Editing an antibody Fv against MutT

The surface this antibody Fv covers on its target, the mutator protein MutT from Phyllobacterium, is a set of strands bordered by helices and loops, mixing hydrophobic, polar and charged side chains. Every structure and outcome here is computed, not measured, and each effect reflects how a predicted interface is rated.

Target sequence: MDQIPLSVTVDGVSAVCIRDQAFLLVERAREPSKGWLAFPGGRREEGETPQEAAIRELHEETGITATEVTYLTTVTFDYSTPEFPAPKAFRLAVFLALDPMGEAIAADDAAAVHWLRVEEMTEFDVTASVLDVVNELALGFKS

Starting Fv: VH: QVQLVQSGAEVKKPGASVKVSCKAFGYTLKNYLIHWVRQAPGQGLEWVGWILPYISLTNYAQKFQGRVTMTRDTSISTAYMELSRLRSDDTAVYYCAREGGGDFFFAIWGQGTMVTVSS VL: DIQMTQSPSSVSASVGDRVTIACRASESVDFNLNWYQQRPGKAPQLLIYAADVLASGVPSRFSGSGSGTDFTLTINSLQPEDFATYYCQQRSIAEQTFGGGTKLEIK

Predicted complex (target, then binder):
């Protein structure tokens, strides 16, 4: 119990998994944004910490297991649809998976998995939240 | 009990380098970001950078790019900050601090290391 | 870089007073803003993260508010131990910036 749990102000979670400076992204299988690449992730379930949700979503969508994650940041974006045009802020907590194990295989709501380096991402439709995180992390790789 | 313990005070001449250590107790070093923050005498806090010890990923403040290197040795639970080409305005207390989305140990600070740069 | 401006630079107040400290970012930092307390001769300590979440063990008389560019730290009933300097900090992955600090002096 050495970490402050992220509170109910977090709407969703993402799990960043890195191998050899490449990021694990999943291709969305459903609308909205079908075909776009995102970090593995989703909404929290009842009674679940954001950390537990990140670990669960990583496994459900890719088969990768991690027992621990570390908090990186929280991103916010507006969420609206043509049917509900008033935007609502969506808070997405982003975690780094520690010691991820297994081979990534698309499952659940993921149509495919990709291991992409930052410079390769320009060839794909990648969500804004991914680009925000990846570009900031990539500055550290150049150090 | 979670604790960060830093190396002792240093006195250096301009042009030299200094390497400050930060040893972690009571938790696994690789699991959390370690920040380095300095404070010149009578001045405010200035962020130097962070290291994620798990994969030795670093981010440095632009002011320090090219002069600072952050490293770690996970086998002895120790993070390091090395600052090169020292000048008198690098005189400051240098702190390491742990970050992580957690409990009351969320931002654990070391005791500080005074680095004095004088001719 | 994002610049963080705190105001006032110092404030004198009596025990029991309500004190507010402002922090302004040069561009939106969303909710990625922390507040730290530094007592004389001590390392800083985290008070508030994510703009308005109290760190573990922080008394409820402290509160944070704001988002985007304008943030406030409030102490609702100043205590003698609250004599300190307070710093805001924008927290992002790539770079972080502290405000210039607000020194709180007890009358």

Numbering runs sequentially along each chain, without an antibody scheme. Each variant is built on the baseline, the best design so far, and its edits are kept only if it improves on that baseline.

Heavy-chain G102→D leaves the modelled interface about the same. This CDR-H3 glycine only grazes target residues D2 to P5, and the aspartate finds no steady partner, so little seems to be lost or gained.

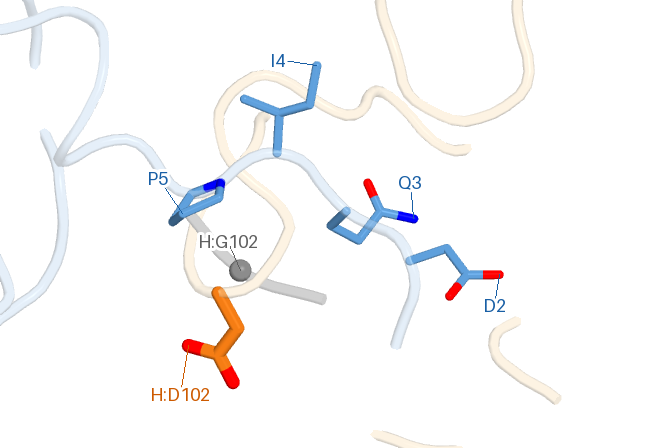
Heavy-chain G102→D near target D2, Q3, I4 and P5, with the old side chain gray, the new one orange and target residues blue. Dashes in these pictures mark polar contacts in a single prediction; the discussion ignores those that don't recur across predictions.

Heavy-chain Y54→K makes no clear predicted difference. The CDR-H2 tyrosine rests on target L98 and D99 and hydrogen-bonds to the D99 backbone. Lysine keeps only the L98 contact, and heavy-chain K30 loses its salt bridge to D99, suggesting that the links to this target aspartate are dispensable here.

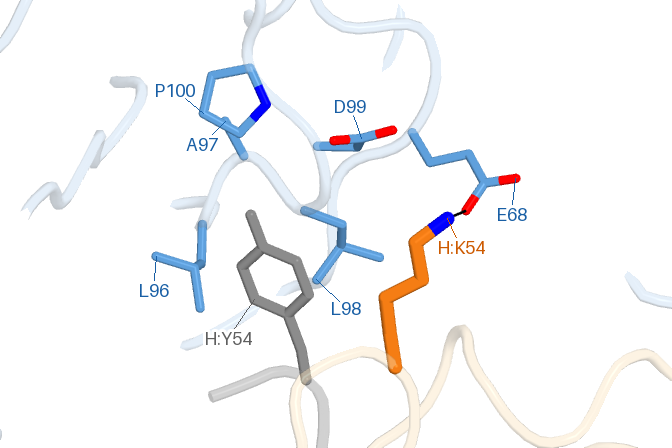
Heavy-chain Y54→K beside target L96, L98 and D99.

Heavy-chain D103→Y is disfavored by the calculation. The aspartate lies against target M1, whereas the tyrosine variant cannot be placed reliably, so its contacts offer no explanation.

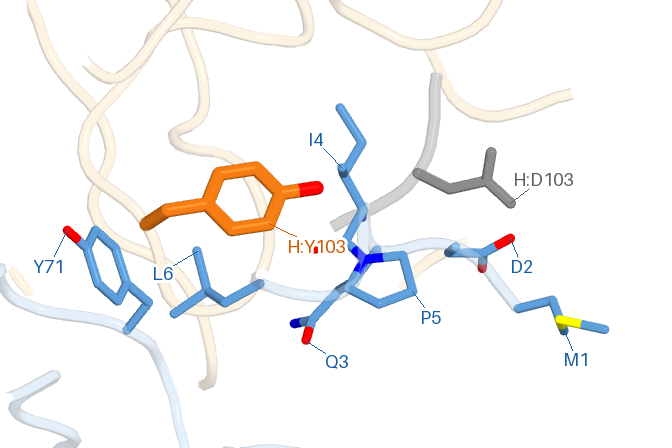
Heavy-chain D103→Y, laid onto the earlier pose, near target M1, I4 and Y71.

With heavy-chain I55→L + D103→N + F104→P, the prediction is essentially unchanged. Position 55 still only brushes target I18. The asparagine trades target M1 for a hydrogen bond to the I4 backbone, and proline meets target Y71 where phenylalanine skimmed I4. New contacts need not add up to a gain.

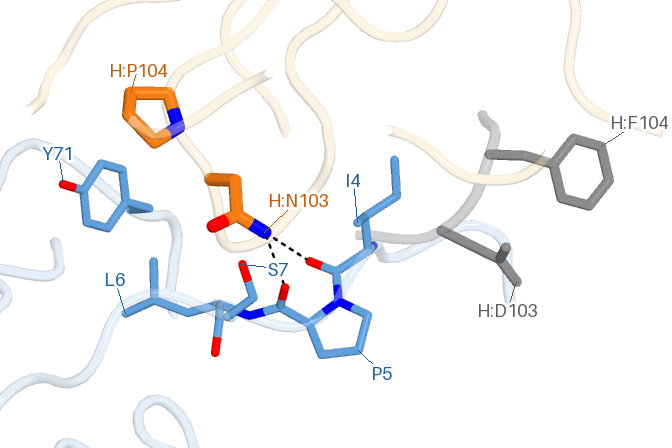
Heavy-chain D103→N + F104→P near target I4 and Y71, with the old binder laid onto the new pose.

Heavy-chain L52→F + Y54→W + F106→Y brings a large predicted loss. Beforehand, the leucine sits on target L96, the tyrosine on L98 and D99, and the phenylalanine has no steady contact; afterward, the binding pose is uncertain. Larger rings may crowd CDR-H2, but no edit is isolated.

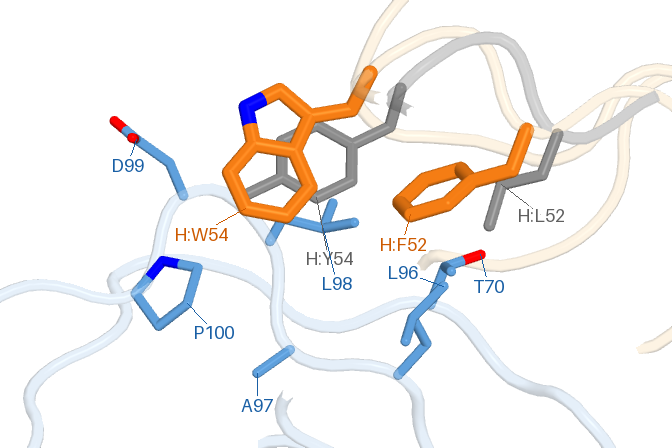
Heavy-chain L52→F + Y54→W beside target T70, L96, L98 and D99.

With heavy-chain L57→I + E99→Q + D103→N, the modelled interface improves, and this variant becomes the baseline. In a shifted pose, isoleucine adds target L137 to the helix contacts at G140 and F141. Where glutamate had no steady partner, glutamine lies against target Y71 and hydrogen-bonds to the backbone of Y71 and L72. Its amide can donate hydrogen bonds as well as accept them, which plausibly suits exposed strand backbone. The asparagine leaves target M1 and skims Y71, while heavy-chain K30 gains contacts with target E68, T70 and L98. The gain belongs to the edits jointly.

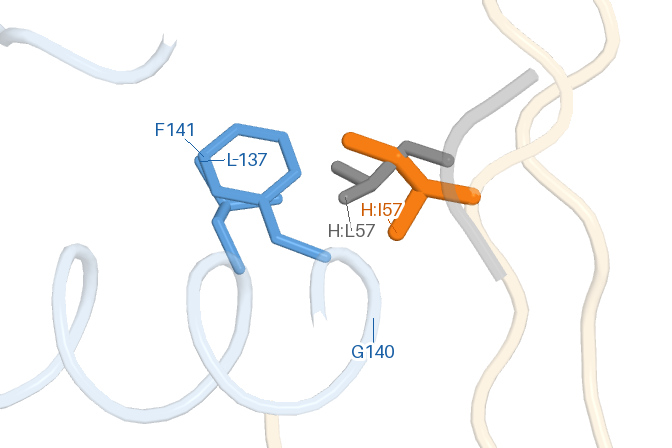
Heavy-chain L57→I beside target L137, G140 and F141.

Heavy-chain L33→F + light-chain D30→K + light-chain R91→K is strongly disfavored, and no dependable pose emerges. In the baseline, the leucine grazes target T70 to L72, the aspartate hydrogen-bonds to T76, and the arginine brushes L72. Added bulk against the strand or the charge reversal could be responsible.

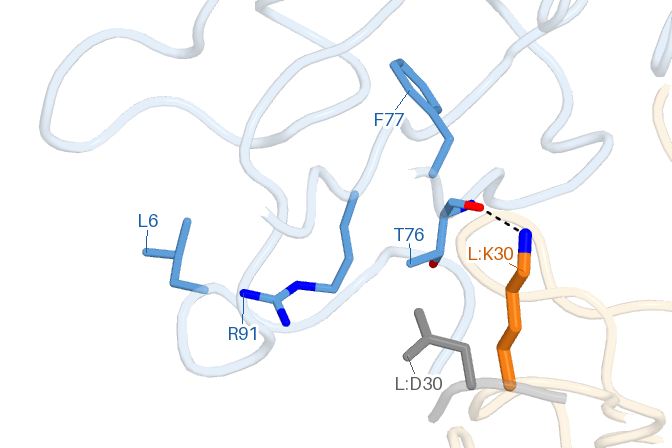
Light-chain D30→K near target T76, F77 and R91.

Under heavy-chain N31→P + light-chain F31→Y + light-chain I93→V, the modelled interface deteriorates sharply. The asparagine's backbone had bonded to target T70, the phenylalanine had covered target T76 and R91, and the isoleucine V133 and E136. Proline might distort CDR-H1, though the new pose is too uncertain to tell.

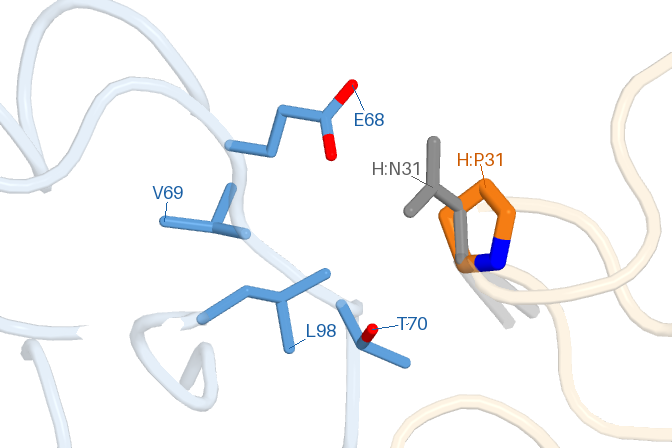
Heavy-chain N31→P, laid onto the earlier pose, near target E68, T70 and L98.

Heavy-chain N31→A + heavy-chain N103→Y + light-chain I93→L yields a predicted gain and is carried forward. Alanine keeps the backbone hydrogen bond to target T70. Tyrosine reaches target V8 where asparagine skimmed Y71, and leucine exchanges target V133 for T73 while retaining E136. Target D2 gains a salt bridge with heavy-chain R98 and backbone bonds with heavy-chain G101 and G102, while heavy-chain K30 loses its recently added contacts. Tyrosine at heavy-chain 103 was disfavored earlier, so either context matters or the accompanying edits compensate.

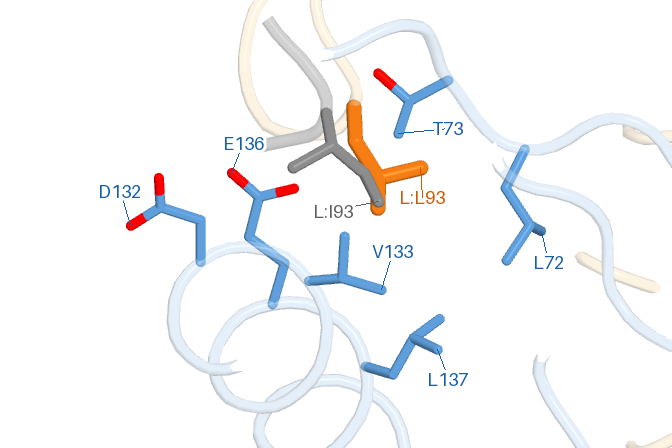
Light-chain I93→L beside target T73, V133 and E136.

Heavy-chain L33→Y + heavy-chain G102→S + light-chain F31→E produces a steep predicted loss, with no trustworthy placement. The edits enlarge a residue bordering target T70 to L72, replace a glycine bonded to the D2 backbone, and remove a ring resting on target R91. Any of these could contribute.

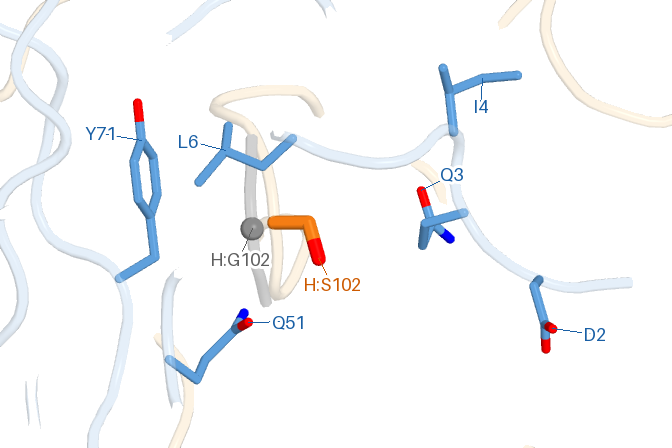
Heavy-chain G102→S near target D2, Q51 and Y71.

Heavy-chain Y32→S is disfavored. The tyrosine lies against target D2, whereas serine merely brushes T70. Heavy-chain G101 and G102 lose their backbone bonds to target D2, although heavy-chain F104 gains contact with target L72. The ring may therefore help hold the target's N-terminus against CDR-H3.

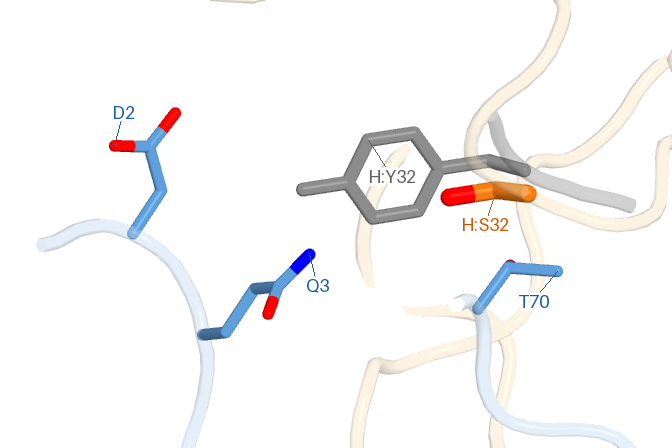
Heavy-chain Y32→S near target D2, Q3 and T70.

With heavy-chain L33→G + heavy-chain I57→L + light-chain D30→E, the modelled interface deteriorates badly, and the new contacts cannot be read. Glycine might leave a gap beside target T70 to L72, and the longer glutamate might disturb the aspartate's salt bridge to target R91. The isoleucine had contacted target G140 and F141, as leucine did at the start.

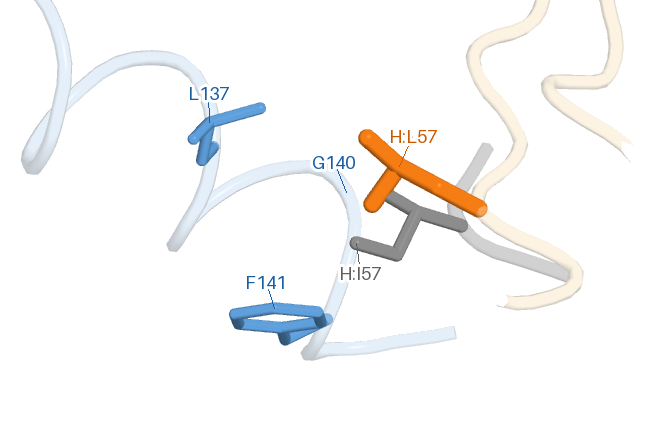
Heavy-chain I57→L beside target L137, G140 and F141.

Heavy-chain G101→D + heavy-chain F104→L + light-chain F31→Y gives a predicted loss. The glycine's backbone had bonded to target D2 and Q51, but aspartate only grazes Q51. As the pose shifts, leucine meets target T73 instead of Y71, and tyrosine meets target D78 instead of R91. The salt bridges to target D2 and R91 disappear too, so lost polar links may underlie the result.

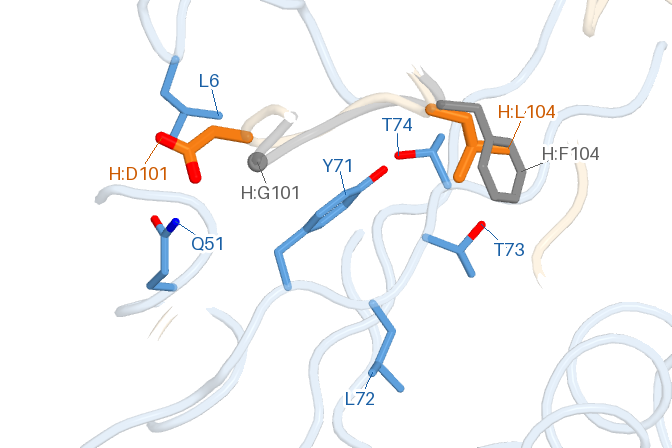
Heavy-chain G101→D + F104→L near target Q51, Y71 and T73, with the old binder laid onto the new pose.

Heavy-chain G102→D, tried on the current baseline, is favored by the calculation and is kept. The aspartate only skims target Q51 and Y71, and heavy-chain positions 98, 101 and 102 lose their bonds to target D2. The pose shifts, bringing heavy-chain K30 onto target L98 and light-chain Y49 onto target V8. The aspartate's own contacts do not explain the gain, which may come from this repositioning. The same edit was neutral in the starting design, so its effect depends on the background.

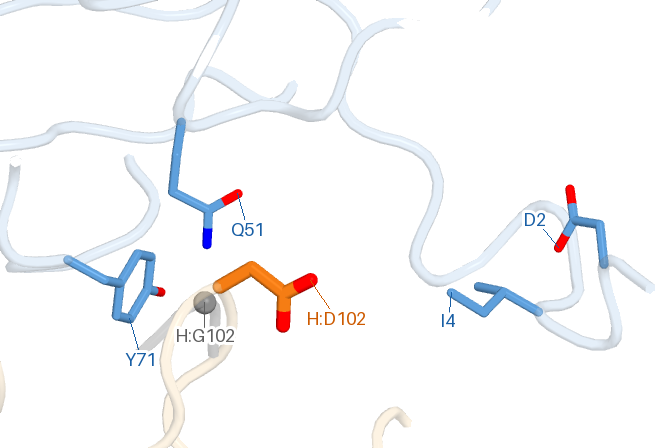
Heavy-chain G102→D near target D2, I4, Q51 and Y71.

Heavy-chain K30→M + A31→Q + D102→V results in a predicted loss. Methionine gives up the lysine's salt bridge to target D99 and only brushes L98, while light-chain R91 loses its bond to the target L72 backbone. New hydrogen bonds, from glutamine to target E68 and from the valine backbone to target Y71, apparently do not compensate.

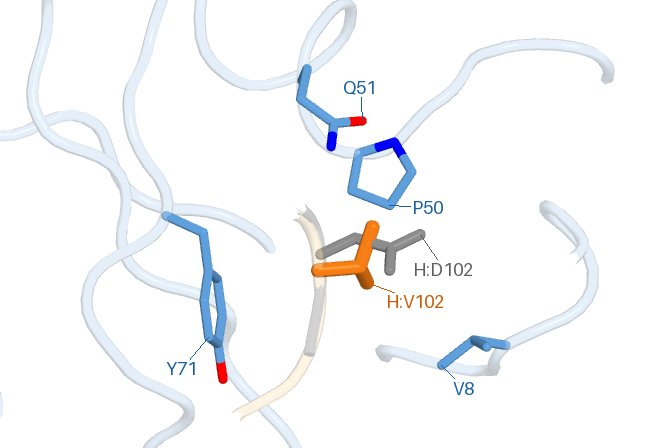
Heavy-chain D102→V near target V8, Q51 and Y71.

Heavy-chain T28→S + I55→L + G100→A is neither favored nor disfavored, so the baseline stands. Leucine settles more fully on target I18, while serine and alanine, like their predecessors, only graze target E68 and Y71 respectively.

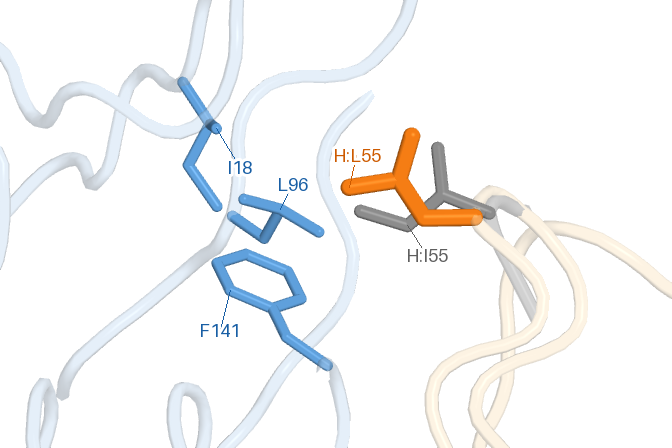
Heavy-chain I55→L beside target I18, L96 and F141.

The best design overall carries heavy-chain N31→A + L57→I + E99→Q + G102→D + D103→Y and light-chain I93→L. It shows a large predicted gain over the start, and its interface is modelled with moderate confidence.

Final Fv: VH: QVQLVQSGAEVKKPGASVKVSCKAFGYTLKAYLIHWVRQAPGQGLEWVGWILPYISITNYAQKFQGRVTMTRDTSISTAYMELSRLRSDDTAVYYCARQGGDYFFFAIWGQGTMVTVSS VL: DIQMTQSPSSVSASVGDRVTIACRASESVDFNLNWYQQRPGKAPQLLIYAADVLASGVPSRFSGSGSGTDFTLTINSLQPEDFATYYCQQRSLAEQTFGGGTKLEIK

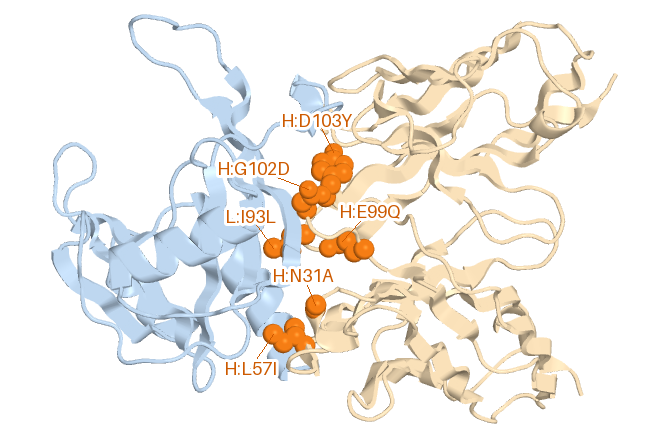
The final complex, with the target pale blue, the binder pale orange and side chains that differ from the start as orange spheres.

Against this target, the predictions favor hydrogen bonds along the strand from T70 to T73, supplied by the backbone of heavy-chain 31, an amide at heavy-chain 99 and an arginine at light-chain 91. Hydrophobic packing surrounds them: heavy-chain L52 and Y54 cover target L96 and L98, heavy-chain I57 meets the target helix at L137 to F141, and light-chain L93 lies on target T73 and E136. The favored design also pairs heavy-chain K30 with target D99 and light-chain D30 with target R91, and keeps a ring at heavy-chain 32 and a glycine at heavy-chain 101. Aspartate at heavy-chain 102 is the only gain isolated to one edit, and it appears only once other changes are present.

The calculation disfavors serine at heavy-chain 32. It also disfavors variants that enlarge heavy-chain 52 and 54 together, put proline at heavy-chain 31, or replace heavy-chain L33, light-chain D30 or light-chain F31, though these cautions come from combined edits and cannot be pinned on any single position.